A binder for this site on a DUF2203 family protein, from the Terrabacteria group, faced a mixed chemical problem. Leucine, valine and proline side chains lay among charged residues, on helices and a short stretch of strand. Covering nonpolar surface is generally favourable, but taking water away from a charge or a backbone group is costly unless a new partner replaces it.

The target sequence was: MQRLRTYTVDEANRELPRVRPIVAQIAELSALRPDLEEQLRMAEYAMQRPSANGEEREREQQARDAVQGAEEELLKAVLSLNSMGIQLKGPLEGLIDFPSYRDGELVELCWKLGEERVDHWHHVGEGFGGRKKL

The starting binder was a nanobody: EVQLVESGGGLVQPGGSLRLSCTTSTSFFIFAIFGWYRQAPGKQRELVASILGSDRTNYADSMKGRFTISRDNARNTVFLEMNNLTTEDTAVYYCNAELLYNYDDDNNYWGQGTQVTVSS

Predicted starting complex, target first:
């Protein structure tokens, strides 16, 4: 069983300048993906027509590369958070938790993209809706 | 809720081939490690192959060269191509997804399984 990395409130806030751009990228790319996927579907449909040619083939490849590129960047960003022991809870919302201890209990320090600092916590399993001010 | 539905199992002769499919109910599975596992009668469930992203694959040693895992994210589907099958490959094959986010107790999901039987 891997050892869980935990953060104090101060440690979480010290990491936030490094974490914030990673979470922002995840949220931005997650929001962009439906448009990229639609472009690929449209390009795939155009390739099914009898009149399809090199232009349609190139357009499909570009759309496919865009989806694949966004997926790879998302994966890299999520793996970066995981390597820091930070838990992504909501990709679109930019919601993350830092594992922590509070009075001997394992809890989660909660931060959402747009908040200035880590200043909430919740019990494991309660999520954003159950969070409490520190 | 994530649902995984396996298909493509069946009866095949030794030396034959099968292609298993696993279709998911959500389009946000790019954050998942997909795996195929199998469980033969009286044995422990064991990893067959796993894939993360487009090309980060891992295979159990006994499956290398015979089995290929792949995924089609646009169709929310993961595949296992099984070639040169032997009777020892007879098992129920399960699709698994482990999400790289949402580290609550429910970040690991299993399908119902599909039976593969290799016999003369």
């Amino acid at each position: 069983m891997q050892r869980l990395r935990t953060y104090t409130v101060d440690e979480a806030n010290r990491e936030l300048p490094r974490v914030r751009p990673i979470v922002a990228q995840i949220a931005e790319l997650s929001a962009l993906r439906p448009d990229l996927e639609e472009q690929l579907r449209m390009a795939e449909y155009a390739m099914q027509r009898p009149s399809a040619n090199g232009e349609e083939r190139e357009r499909e490849q570009q759309a496919r590369d865009a989806v694949q590129g966004a997926e790879e960047e998302l994966l890299k960003a999520v793996l970066s958070l995981n390597s820091m022991g930070i838990q992504l809870k909501g990709p679109l919302e930019g919601l993350i938790d830092f594992p922590s201890y509070r009075d001997g209990e394992l809890v989660e320090l909660c931060w959402k993209l747009g908040e200035e600092r880590v200043d909430h916590w919740h019990h494991v399993g309660e999520g954003f809706g159950g969070r409490k001010k520190l | 809720e994530v649902q995984l539905v396996e298909s493509g199992g069946g009866l095949v002769q030794p030396g034959g081939s099968l292609r298993l499919s696993c279709t998911t109910s959500t389009s946000f599975f790019i954050f998942a490690i997909f795996g195929w596992y199998r469980q033969a009668p009286g044995k422990q469930r064991e990893l067959v192959a796993s894939i993360l992203g487009s090309d980060r694959t891992n295979y159990a040693d006994s499956m290398k060269g015979r089995f290929t895992i792949s995924r089609d994210n646009a169709r929310n589907t993961v595949f296992l191509e099984m070639n040169n099958l032997t009777t020892e490959d007879t098992a129920v094959y399960y699709c698994n997804a482990e999400l790289l986010y949402n580290y609550d107790d429910d970040n690991n999901y299993w399908g119902q399984g599909t039976q593969v039987t290799v016999s003369s």

Residues were numbered sequentially along each chain, without an antibody numbering scheme. All structures and all shifts in binding were computed predictions, and none was checked by experiment.

In the starting model, the binder's CDR1 and CDR2 loops met mainly the target's helices, while CDR3 reached the strand, where binder Asn102 made a backbone-to-backbone hydrogen bond with target Leu88. Each design made one change to the parent sequence, meaning the best sequence up to that point, and was compared with it.

Changing Ile30 to Val in CDR1 seemed to leave predicted affinity intact. Isoleucine had rested against target Arg33, Glu71 and Leu74. Valine, shorter by one carbon, kept Arg33 and Glu71 but no longer reached Leu74, so that contact apparently added little. The parent sequence kept isoleucine.

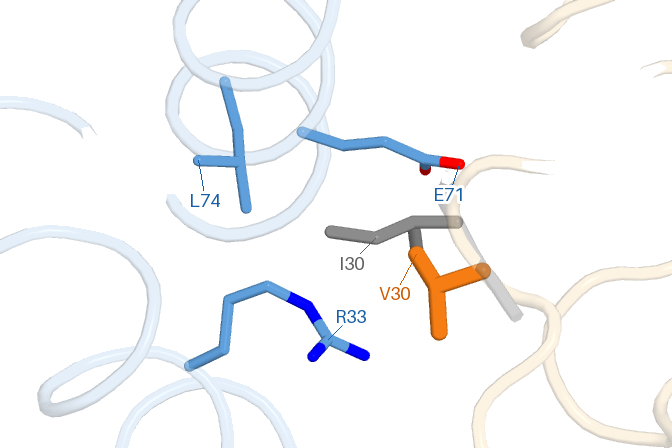
Ile30 to Val, with the old side chain in gray, the new one in orange, and target Arg33, Glu71 and Leu74 in blue. Here and below, any dashes link polar atoms that lie close in one sampled model; the text counts only contacts that most of the models share.

With Tyr101 changed to His in CDR3, interaction with the target was predicted to be strongly disfavoured. Tyrosine had lain against target Leu88 and Pro91, whereas the histidine design could not be placed reliably on the target. A smaller, more polar ring may have covered those nonpolar residues poorly, though no dependable structure supported that inference. The change was dropped.

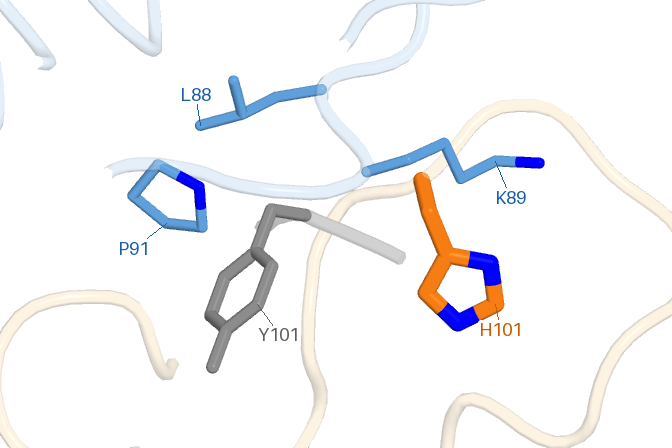
Tyr101 to His, laid onto the parent's pose, with target Leu88, Lys89 and Pro91.

Changing Arg56 to Tyr in CDR2 probably left the binder holding the target less tightly, according to the model. Arginine had formed a salt bridge with target Glu72, and the neutral tyrosine found no lasting contact. In this parent, the likely cost was giving up a charge pair for a bulky ring that offered nothing in return. Arginine stayed.

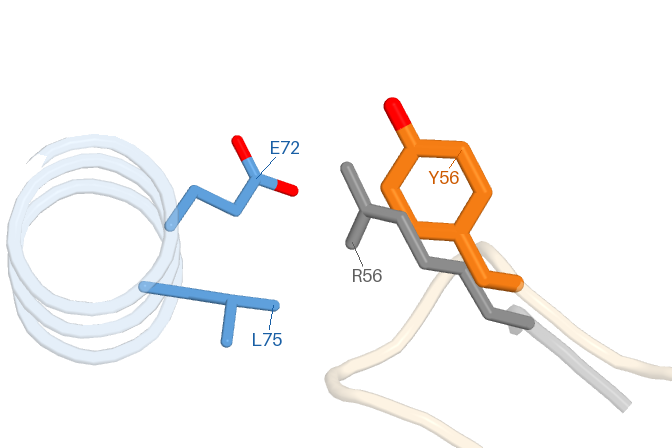
Arg56 to Tyr, with target Glu72 and Leu75.

The design changing Tyr103 to Arg in CDR3 was expected to bind less tightly than the parent sequence. The tyrosine had leaned on target Lys89, and with arginine the binder's position became uncertain. An aromatic ring can lie along the hydrocarbon part of a lysine, whereas a second positive charge may have been repelled. This change was also set aside.

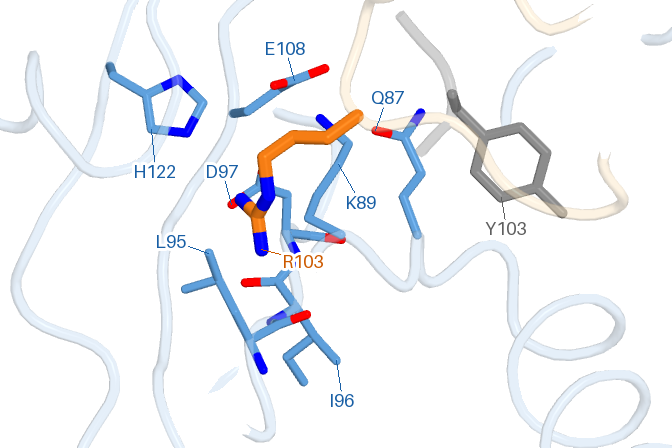
Tyr103 to Arg, laid onto the parent's pose, with target residues including Gln87, Lys89 and Asp97.

Changing Leu100 to Ile in CDR3 appeared to preserve computed affinity. Both isomers touched target Val78. The new residue added a backbone hydrogen bond to target Asn82, but binder Ser27 lost its bond to target Arg33, and binder Phe31 lost contact with target Pro91. The gain and losses may have cancelled, and leucine was retained.

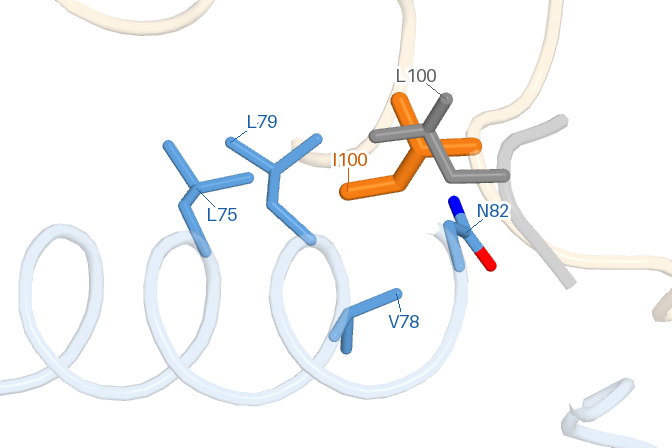
Leu100 to Ile, with target Leu75, Val78, Leu79 and Asn82.

With Leu52 changed to Ala in CDR2, the modelled interaction was heavily disfavoured. Leucine had met target Leu75 on the helix, and the alanine design yielded no trustworthy arrangement of the complex. A lone methyl group was presumably too short to cover that hydrophobic neighbour. The parent sequence stood.

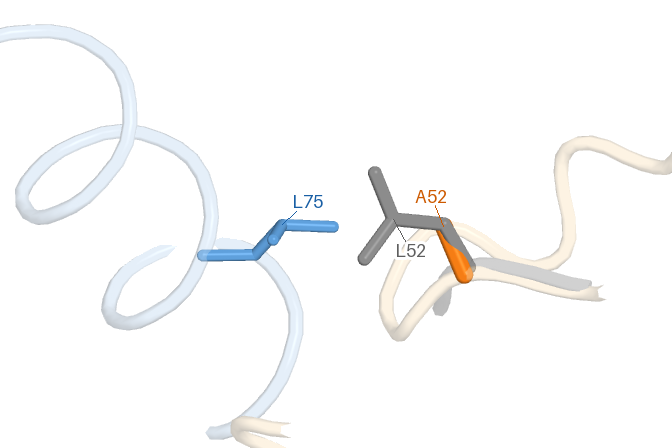
Leu52 to Ala, laid onto the parent's pose, with target Leu75.

Changing Phe31 to Leu in CDR1 probably left the binder gripping the target far more tightly, by the prediction. Phenylalanine had touched target Leu74, Val78 and Pro91. Leucine settled against Leu74, Leu75 and Val78, all on one helix face, while binder Phe28 gained contacts with target Ser30 and Pro91. The smaller, branched side chain plausibly fitted the helix better and made room for Phe28, so part of the benefit may have come through a neighbour. This design became the parent sequence.

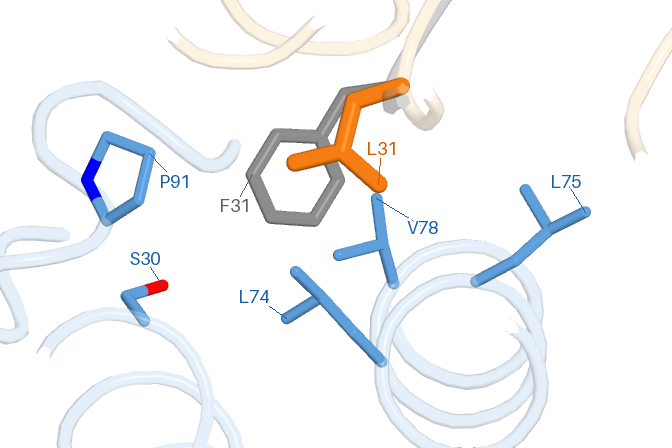
Phe31 to Leu, with target Ser30, Leu74, Leu75, Val78 and Pro91.

The design changing Leu52 to Ile was expected to bind about as well as this new parent sequence. Leucine's contact with target Leu75 gave way to a glancing touch on Leu79, and elsewhere binder Tyr103 gained a hydrogen bond to target Glu93. An aliphatic residue of the same size thus seemed tolerable, perhaps helped by that bond, but it was not carried forward.

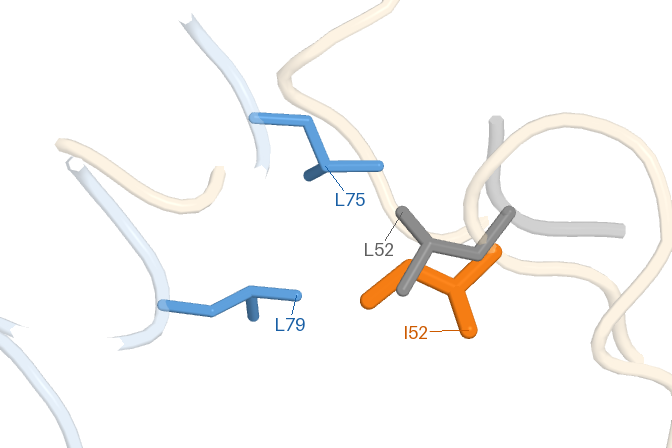
Leu52 to Ile, with target Leu75 and Leu79.

Changing Leu52 to Phe seemed to diminish predicted affinity. The ring reached both Leu75 and Leu79 of the target, where leucine had engaged only Leu75, so the contacts alone did not explain the loss. Taken with alanine and isoleucine, the result suggested that this position suited a medium-sized aliphatic side chain better than either a stub or a rigid ring. Leucine remained.

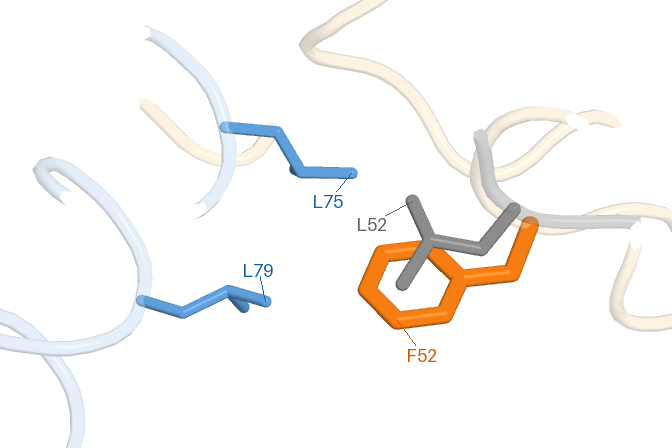
Leu52 to Phe, with target Leu75 and Leu79.

With Ser27 changed to Tyr in CDR1, the computed interaction was essentially unaffected. Either residue made a backbone hydrogen bond to target Arg33, and the bond from binder Tyr103 to target Glu93 appeared again. A contact made through the main chain need not depend on the side chain, which probably explained the tolerance. Serine was kept.

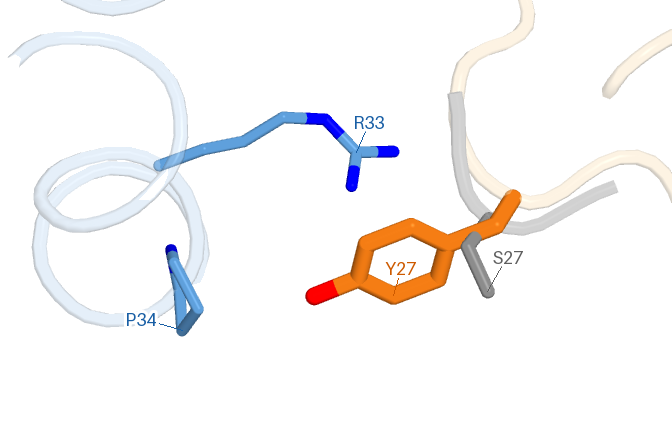
Ser27 to Tyr, with target Arg33 and Pro34.

Changing Arg56 to Gly probably left the modelled binder holding the target more tightly. In the Leu31 parent, arginine no longer made its salt bridge with target Glu72 and only grazed Leu75. Glycine had no persistent contact of its own, but binder Leu52 now extended to target Leu79. Removing a long, underused side chain, or freeing the backbone, may have let CDR2 settle against the helix. The earlier tyrosine, by contrast, had kept the bulk and replaced an arginine that still had a partner. Gly56 joined Leu31 in the parent sequence.

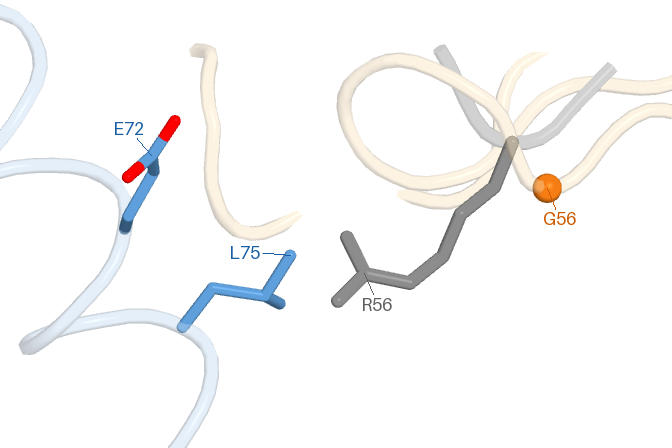
Arg56 to Gly, with target Glu72 and Leu75.

The design changing Leu31 back to Phe was expected to bind far less tightly than the parent sequence. Of target Leu74, Leu75 and Val78, the ring retained only Leu74, and binder Phe28 lost its hold on target Ser30 and Pro91. This reversal strengthened the inference that position 31 governed both its own fit and that of Phe28. Leucine stayed in place.

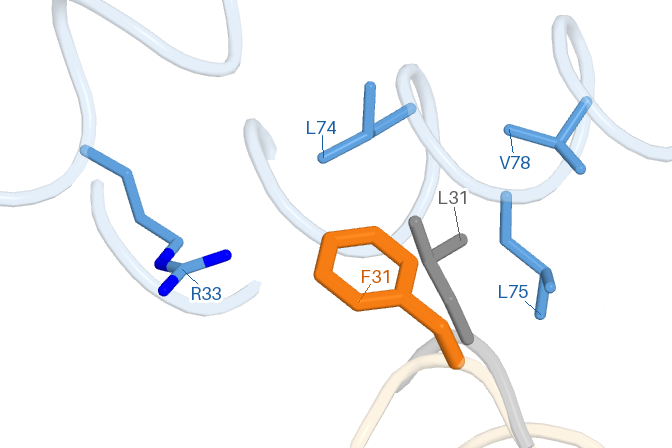
Leu31 to Phe, with target Arg33, Leu74, Leu75 and Val78.

Changing Gly53 to Ile in CDR2 appeared to lower computed affinity. Both residues merely brushed target Leu75, so the contacts gave no clear reason. One possibility was that the loop needed a backbone shape easy for glycine and awkward for a beta-branched residue. The change was discarded.

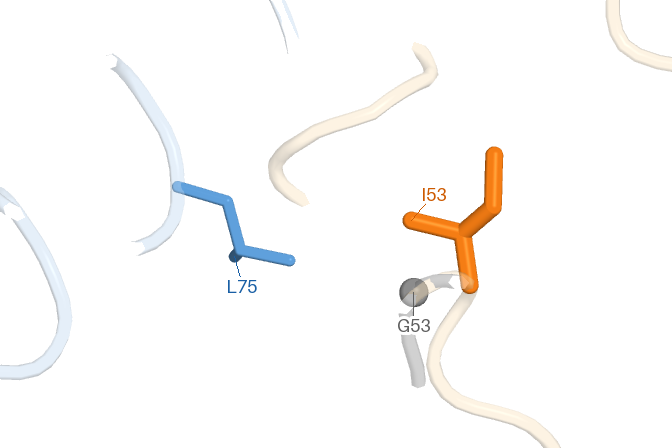
Gly53 to Ile, with target Leu75.

With Asp105 changed to Gly in CDR3, interaction with the target was predicted to be about the same. Aspartate had skimmed Val124 and Gly125 in a target loop, and glycine made no consistent contact. So marginal a touch apparently contributed little, and the parent sequence was left as it was.

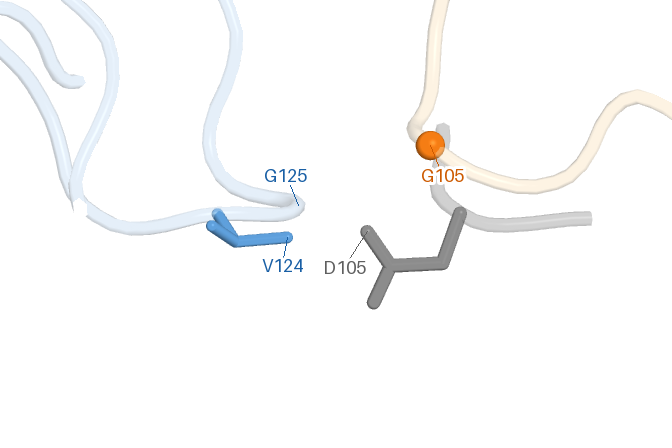
Asp105 to Gly, with target Val124 and Gly125.

Changing Tyr103 to His probably left the binder attached just as tightly in the model. In this parent, tyrosine lay against target Lys89 and hydrogen-bonded to Glu93, whereas histidine met Gln87 instead. The tyrosine's contacts therefore seemed replaceable. Histidine offered a mostly neutral ring, which may have been why it was tolerated where arginine had not been. Tyrosine was retained.

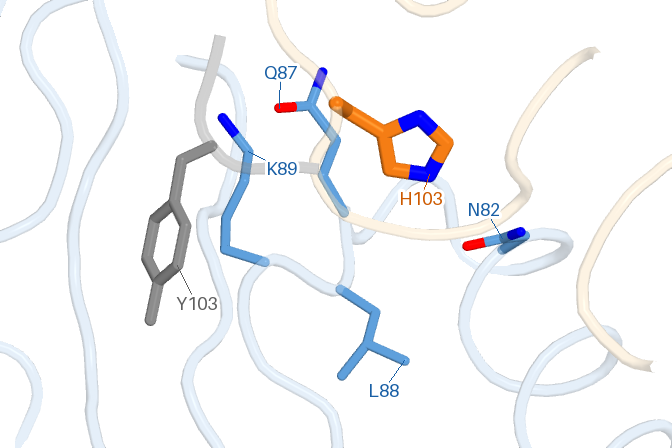
Tyr103 to His, with the parent laid onto the new pose beside target Asn82, Gln87, Leu88 and Lys89.

The design changing Tyr101 to Val was expected to bind less tightly than the parent sequence. Valine still touched target Leu88 and Pro91, but binder Phe28 lost its contact with target Ser30. Since histidine had also fared poorly here, the larger tyrosine ring probably covered this patch more fully, and it may have helped to hold CDR1 in position. The change was not adopted.

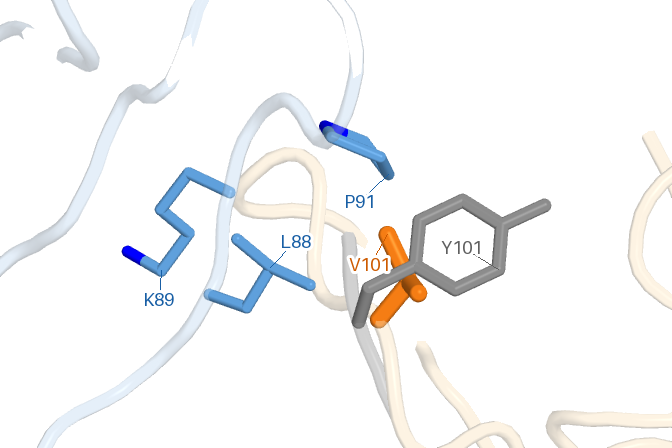
Tyr101 to Val, with target Leu88, Lys89 and Pro91.

The best design overall combined Phe31 to Leu with Arg56 to Gly. It was predicted to bind far better than the starting nanobody, and its interface was modelled with confidence.

Its sequence was: EVQLVESGGGLVQPGGSLRLSCTTSTSFFILAIFGWYRQAPGKQRELVASILGSDGTNYADSMKGRFTISRDNARNTVFLEMNNLTTEDTAVYYCNAELLYNYDDDNNYWGQGTQVTVSS

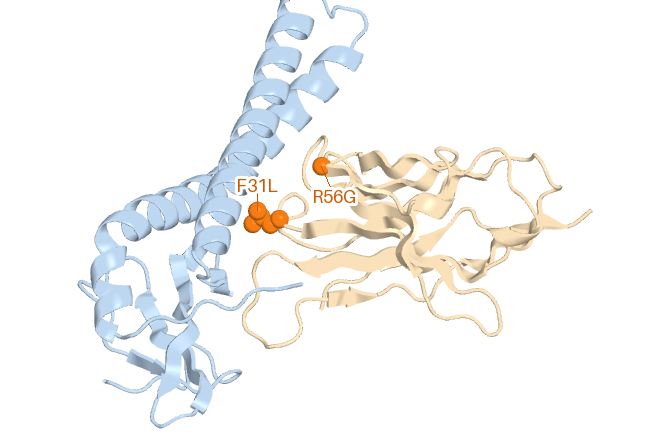
The whole final complex, with the target in pale blue, the binder in pale orange, and the changed residues Leu31 and Gly56 as orange spheres.

Taken together, the predictions favoured a binder that met the target's helical patch of Leu74, Leu75, Val78 and Leu79 with medium-sized aliphatic side chains. That meant leucine at binder position 31, leucine or isoleucine at 52 and 100, and isoleucine or valine at 30. Aromatic residues suited the adjoining surface, with binder Tyr101 over target Leu88 and Pro91, and binder Phe28, itself never varied, against target Ser30, Arg33 and Pro91. Backbone hydrogen bonds from binder positions 27 and 102, and tyrosine or histidine at 103, completed the interface. Glycine was preferred at binder position 53 and, with Leu31 present, at 56, while the side chains at 27 and 105 seemed to matter little.

The predictions argued against phenylalanine at binder positions 31 and 52, smaller side chains at 52 and 101, bulky replacements at 53 and 56, and arginine at 103 beside target Lys89. On this surface, they favoured side chains of matching shape over those that simply added hydrophobic bulk.